Designing a minibinder against a pentapeptide repeat-containing protein from Nostocales

Target sequence: MQAAEFSNANMELTNFTGADLRGAILSASVMTKSNLHKADLTNAMVDQVNLTGADLSDAVLKEALLFRATFNNVNITGADFTDAILDKAQIKELCQKASGVNSKTNVETRNSLGCR

Starting binder, 67 residues: SEFREESRESERELRMLMWEVMKHINKMKSEEVKEKLFNKVYEIHNDKDLSIDEKIEKLRELLKLVQ

This is the structural model for those sequences.
Amino acid sequence: MQAAEFSNANMELTNFTGADLRGAILSASVMTKSNLHKADLTNAMVDQVNLTGADLSDAVLKEALLFRATFNNVNITGADFTDAILDKAQIKELCQKASGVNSKTNVETRNSLGCR
Amino acid sequence: SEFREESRESERELRMLMWEVMKHINKMKSEEVKEKLFNKVYEIHNDKDLSIDEKIEKLRELLKLVQ
Repeated sequence: MQAAEFSNANMELTNFTGADLRGAILSASVMTKSNLHKADLTNAMVDQVNLTGADLSDAVLKEALLFRATFNNVNITGADFTDAILDKAQIKELCQKASGVNSKTNVETRNSLGCR
Repeated sequence: SEFREESRESERELRMLMWEVMKHINKMKSEEVKEKLFNKVYEIHNDKDLSIDEKIEKLRELLKLVQ
């Protein structure tokens, strides 16, 4: 059985603190105001997900597919986006709020996004 | 059942193929070409008039172009 499949799900306000979501299928779900603090989303499909108001602080999103996800009012302090699939506009937006260092990977959030 | 198992297998193949195509596109140098191809992948994936097998076939064709 593959990793958790939550595509097209409504997961608003859901608490995923520290969750192992590696390889999870979250495509097109609603995760507004969800808590993903320290969650591991390595290789997760997070495309087309509404993350408005979500807490991604200290999350690991290495190689995650994030194309067309929305990040309005998201907390990304210390998140690790190394090799995540984002478009240029998403990276520009995230770089405006990027800060901190991931406590698990020791990668700076700004460096993981390729911010100036 | 065999019917459900085949459907689940096709869905997994579609997702893995989509991911593989997106990874190859992501390595391309031209931001304009990347954006157009990202959008093409999602046009195929989200097309309600295409069966899962038709989506797989179209994404395999796209994969050949971006490898």

The site is mostly loops, where the target's nonpolar Ile25, Met45, Leu65, Phe67 and Ile85 lie among polar groups such as Glu5, Asn43, Asp47, Gln48 and Arg68. The binder initially meets it with Arg15, Trp19, Met22 and Asn26 from helix 1, and Glu31, Phe38, Asn39 and Tyr42 from helix 2. Every structure here, and every gain or loss in binding, is a computed estimate rather than a measurement. Each design is compared with the working design, the best so far.

1. What does N39Y do in helix 2? Predicted binding is weaker. The binder's Asn39 hydrogen-bonds to target Arg68, whereas the bulkier tyrosine only grazes it, and binder Trp19 loses touch with target Met45. The short amide seems the better partner for arginine.

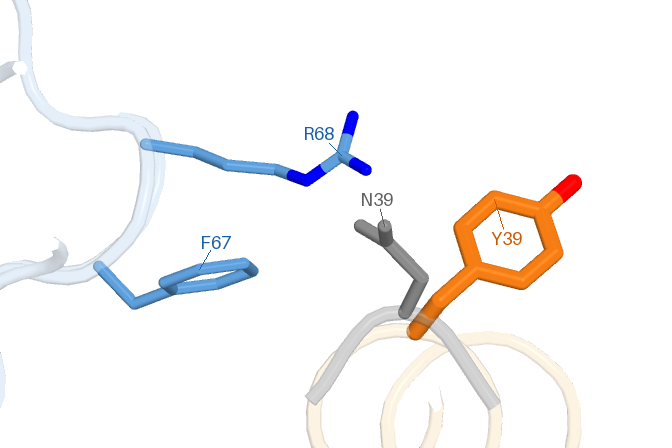
N39Y beside target Phe67 and Arg68, with the old side chain gray, the new one orange and the target's residues blue. Only one of the repeated predictions is pictured each time, with dashes for its possible hydrogen bonds; the text counts only contacts that most of the models share.

2. How does R8V+Y42Q fare? It ranks far lower, with no reliable binding pose. Binder Arg8 has no lasting target contact, but Tyr42 hydrogen-bonds to target Asp47 and lies against Gln48 and Phe67. Losing that ring is the likelier cause, though neither mutation is tested alone.

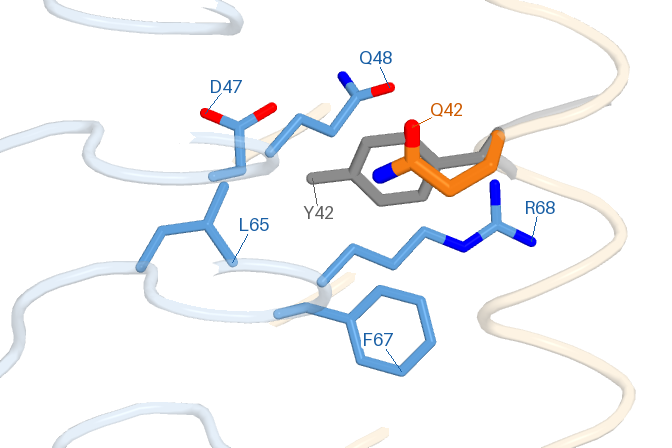
Y42Q laid onto the earlier design's pose, with target Asp47, Gln48, Leu65, Phe67 and Arg68.

3. What follows from N26T in helix 1? Predicted affinity is much lower, and the binder cannot be placed with confidence. Its Asn26 rests on target Ile85. Threonine is also small and polar, so the particular reach and amide group of asparagine may matter.

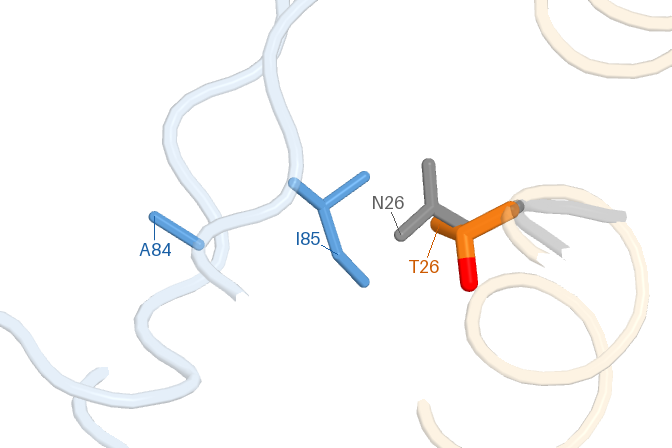
N26T laid onto the earlier design's pose, with target Ala84 and Ile85.

4. And R12T+N26V? Predicted binding is far weaker, again without a dependable pose. Binder Arg12 holds nothing steadily, so suspicion falls on position 26, even though a nonpolar valine might seem to suit target Ile85.

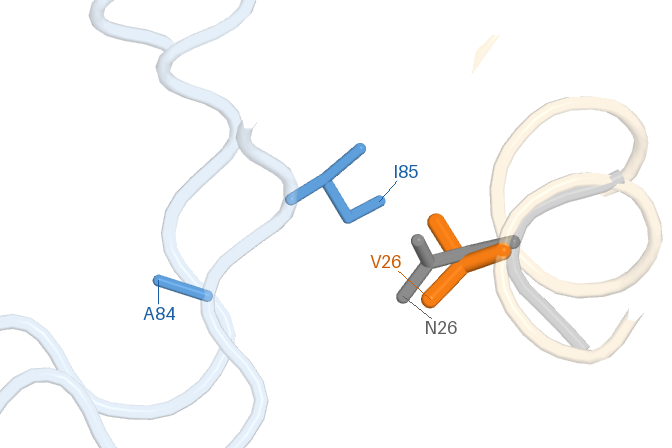
N26V laid onto the earlier design's pose, with target Ala84 and Ile85.

5. What comes of shortening an acid with E32D? The design ranks higher and becomes the working design. Neither glutamate nor aspartate at binder position 32 keeps a steady hold on the target, so the contacts do not explain the gain.

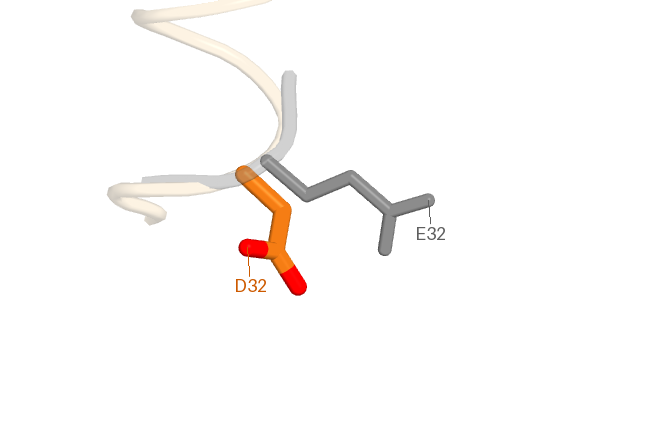
E32D, with no target residue close enough to draw.

6. How does H45E affect helix 2? Predicted affinity is lower. Binder His45 has no regular partner; the glutamate hydrogen-bonds to target Gln48 but brings negative charge near Asp47, a plausible penalty. Binder Arg15 and Glu31 gain contact with target Ser27 and Lys88 respectively, while Arg15 loses its salt bridge to target Glu5 and binder Met22 leaves target Ile85.

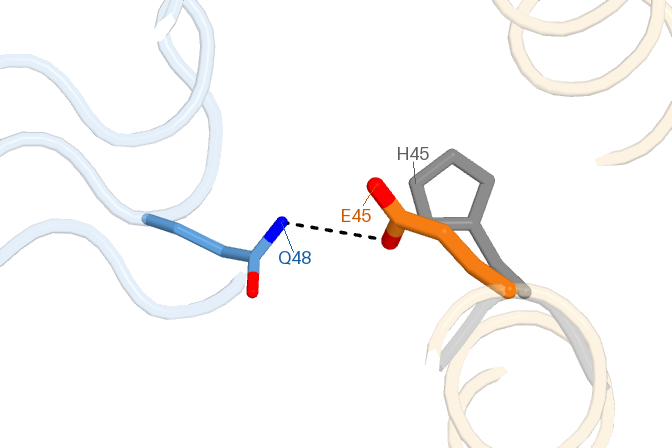
H45E beside target Gln48.

7. Where does R15Q+N26L rank? Far lower, and no trustworthy pose emerges. Glutamine cannot reproduce binder Arg15's salt bridge to target Glu5, and may disturb its contacts with Ile25 and Met45. Leucine meanwhile displaces binder Asn26 from beside target Ile85. Either mutation could be responsible.

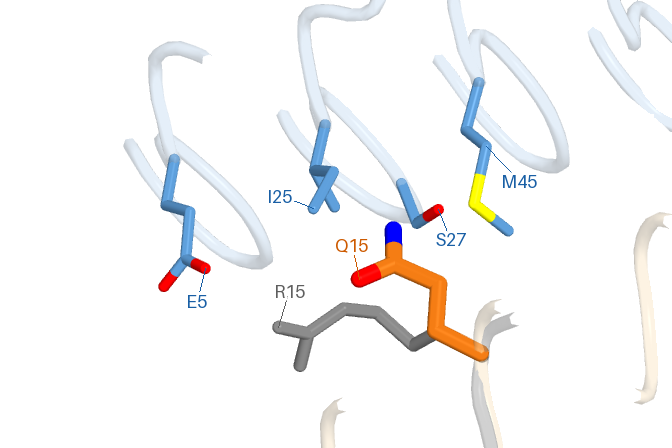
R15Q laid onto the earlier design's pose, with target Glu5, Ile25, Ser27 and Met45.

8. What happens with M18K in helix 1? Predicted binding is stronger, and the mutation is carried forward. Binder Met18 only brushes target Asp47, while lysine forms a salt bridge with it. A flexible, positively charged side chain appears to make better use of this acid.

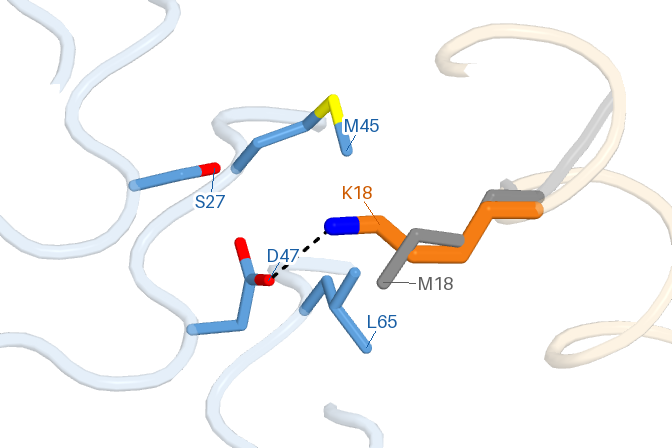
M18K among target Ser27, Met45, Asp47 and Leu65.

9. How does N39Y behave alongside Lys18 and Asp32? It ranks lower. The binder's tyrosine now leans on target Arg68, but that contact apparently does not repay the loss of Asn39's hydrogen bond.

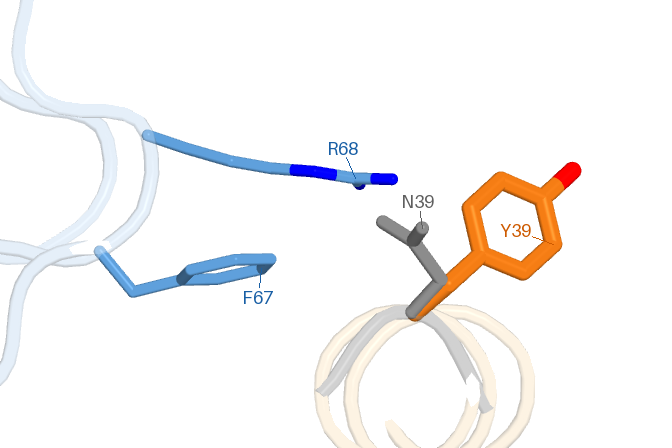
N39Y with target Phe67 and Arg68.

10. What is the effect of F38Y+N46S? Predicted affinity falls. Binder Tyr38 covers target Phe67 and Ile85 just as phenylalanine does, but Ser46 drops the hydrogen bond from binder Asn46 to target Gln48, perhaps for lack of reach. Binder Trp19 also loses target Ala64. The two mutations' shares cannot be separated.

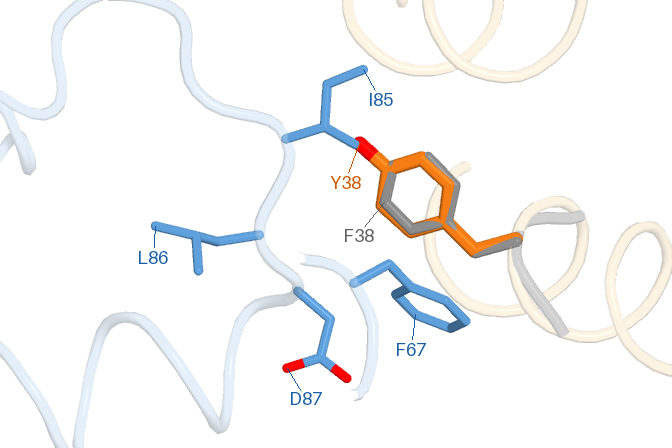
F38Y near target Phe67, Ile85, Leu86 and Asp87.

11. What about W19Y+N46H? Predicted binding is stronger, making this the working design. Binder Tyr19 gives up tryptophan's contacts with target Ala44 and Ala64, keeps Asn43, Met45 and Leu65, and adds hydrogen bonds to Asn43 and the Glu63 backbone. Binder His46 preserves the bond to target Gln48. Elsewhere, binder Lys23 meets target Ile85, and Arg15 loses its bridge to target Glu5. Tyrosine's hydroxyl offers an attractive explanation, but the gain belongs to the pair.

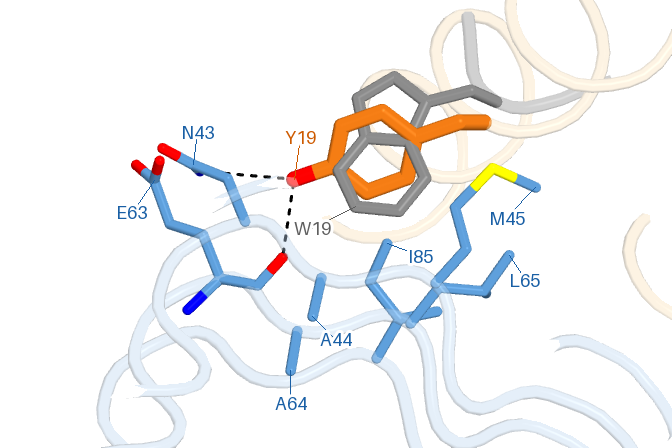
W19Y among target Asn43, Ala44, Met45, Glu63, Ala64, Leu65 and Ile85.

12. How does E35D+N39Y compare? It ranks much lower, and the binder adopts a different pose. Binder position 35 has no stable contact before or after, while Tyr39 finds nothing to replace the hydrogen bond to target Arg68. Earlier results make the tyrosine the main suspect.

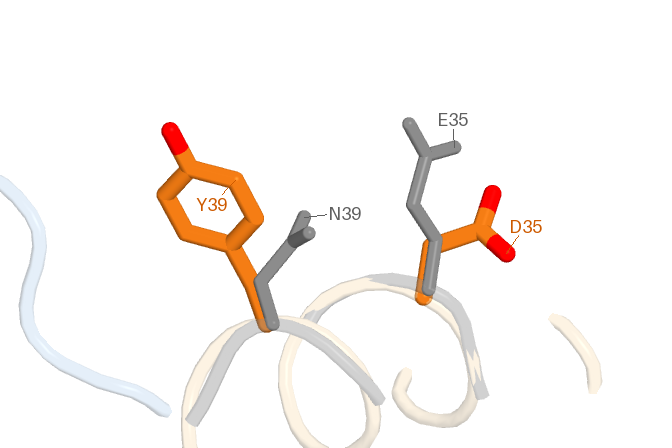
N39Y and E35D, with the old binder laid onto the new pose and no target residue close enough to draw.

13. What does F38K change? Predicted binding is weaker, and the pose is different. Binder Phe38 sits against target Phe67, Ile85 and Asp87; lysine holds none of them, despite its potential attraction to Asp87. This largely nonpolar patch seems to prefer a ring.

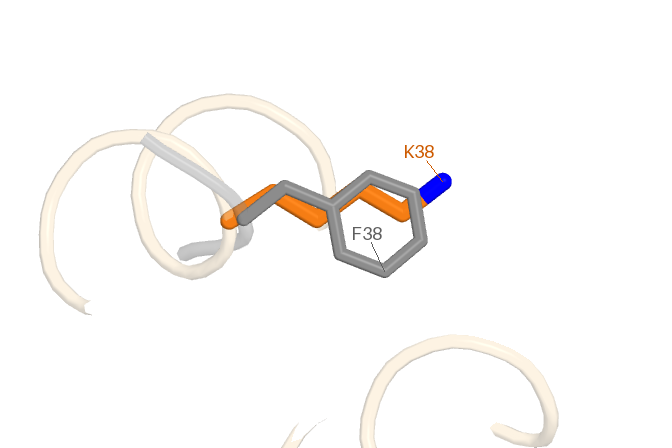
F38K, with the old binder laid onto the new pose and no target residue close enough to draw.

14. What results from E31P+N39Y? Predicted affinity is far lower, with a shifted pose. Binder Glu31 only skims target Lys88, and proline makes no lasting contact. Tyr39 trades the bond to target Arg68 for contact with Phe67. Binder Tyr42 and His46 lose their hydrogen bonds to target Asp47 and Gln48, and Arg15 leaves target Ile25, suggesting a disturbance across the interface.

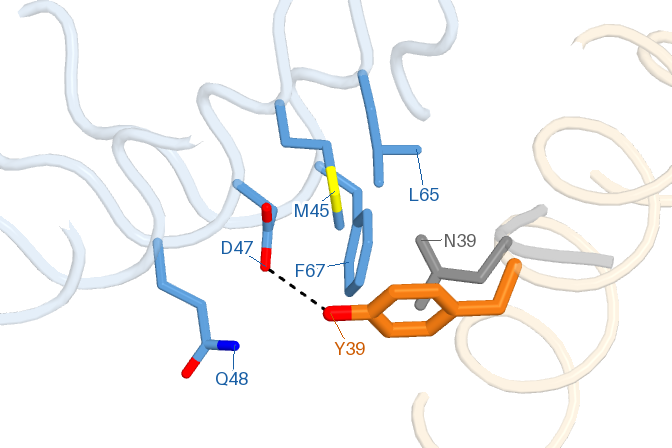
N39Y, with the old binder laid onto the new pose, near target Met45, Asp47, Gln48, Leu65 and Phe67.

15. How does E31P+E35D turn out? It ranks higher and takes over as the working design. Binder Pro31 settles against target Lys88, and the previously unengaged position 35 now hydrogen-bonds to the Lys88 backbone and touches Asp87, despite their like charges. Binder Asp32 and Arg15 form salt bridges with target Lys88 and Glu5 respectively, and Tyr19 reaches target Ile85. Proline, often tolerated near the start of a helix, may help seat this end, though neither mutation is isolated. Their success together points to Tyr39 as the trouble in designs 12 and 14.

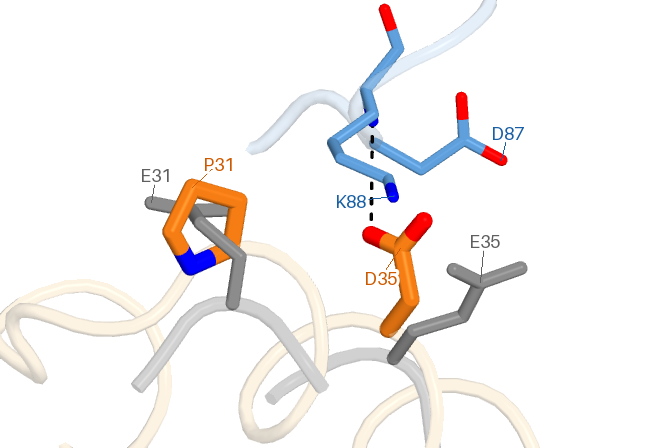
E35D and E31P beside target Asp87 and Lys88.

16. What does N39Y+S51T bring? Much weaker predicted binding and a displaced pose. Binder loop position 51 stays out of steady contact, and Tyr39 forfeits the bond to target Arg68. Binder Tyr19 loses its packing against target Asn43, and Tyr42 its hydrogen bond to target Asp47. Binder Asp35 moves away from target Asp87, but any relief from repulsion is evidently insufficient.

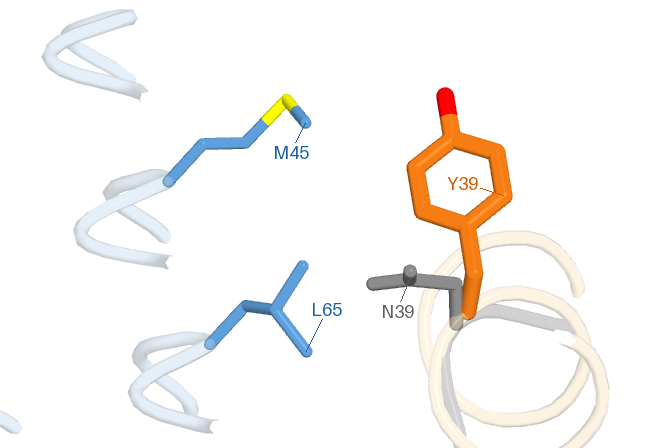
N39Y, with the old binder laid onto the new pose, near target Met45 and Leu65.

17. What does N39Y do alone, with Pro31 and Asp35 present? The design ranks far lower. The tyrosine lies against target Phe67 instead of bonding to Arg68, and binder Tyr42 loses both its hydrogen bond and its packing with target Asp47. Every Tyr39 design sacrifices the Arg68 bond, the likely common cost.

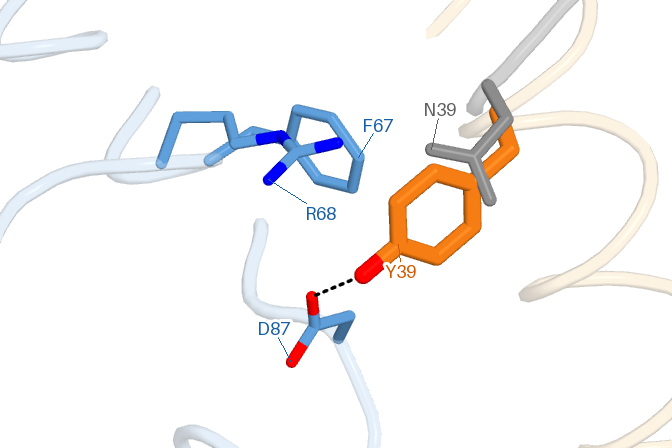
N39Y near target Phe67, Arg68 and Asp87.

18. How does K23V fare in helix 1? Predicted affinity is much lower. Lysine and valine at binder position 23 both make only glancing contact with target Ile85, so direct contacts explain little. Binder Tyr19 loses Ile85, and Asp35 draws away from target Asp87. Valine is a poorer helix former, which might subtly alter the fit.

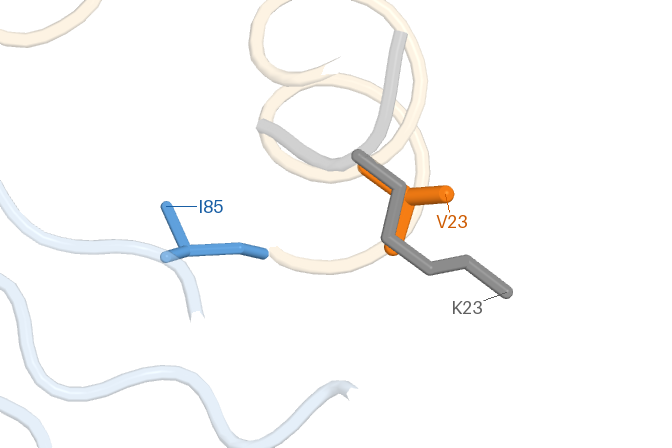
K23V beside target Ile85.

Design 15 is the best overall, combining M18K+W19Y+E31P+E32D+E35D+N46H. It ranks far higher than the starting binder, and its predicted interface is confident.

Final sequence: SEFREESRESERELRMLKYEVMKHINKMKSPDVKDKLFNKVYEIHHDKDLSIDEKIEKLRELLKLVQ

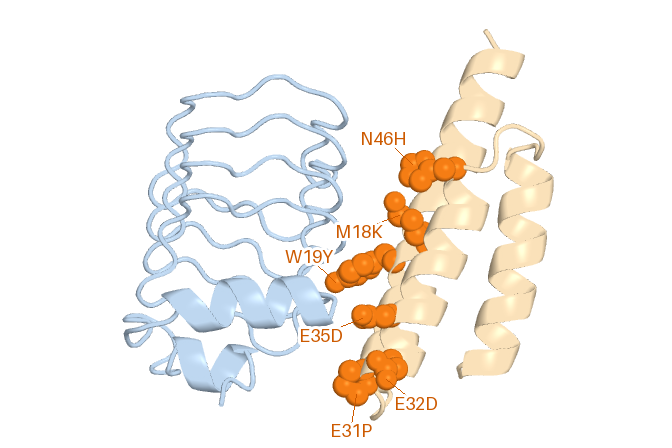
The whole final complex, with the target pale blue, the binder pale orange and side chains that differ from the start shown as orange spheres.

What does this target want from a binder? The predictions favor nonpolar cover for its Leu65, Phe67 and Ile85, supplied by binder Met22 and the rings of Tyr19, Phe38 and Tyr42. Around that core they favor matched polar partners: binder Arg15 for target Glu5, Lys18 and the Tyr42 hydroxyl for target Asp47, the Tyr19 hydroxyl for target Asn43 and the Glu63 backbone, and His46 for target Gln48. Small amides suit binder positions 26 and 39, where Asn26 bonds to the backbone of target Asp83 and Ala84 in the final model, and Asn39 to target Arg68. Binder Pro31, Asp32 and Asp35 together engage target Lys88.

On the binder, the predictions argue against tyrosine at 39, threonine at 26, lysine at 38, valine at 23 and glutamate at 45, near target Asp47. Other replacements of Asn26, and the loss of Arg15, Tyr42 or the hydrogen bond at 46, also look risky, though that evidence comes only from paired mutations.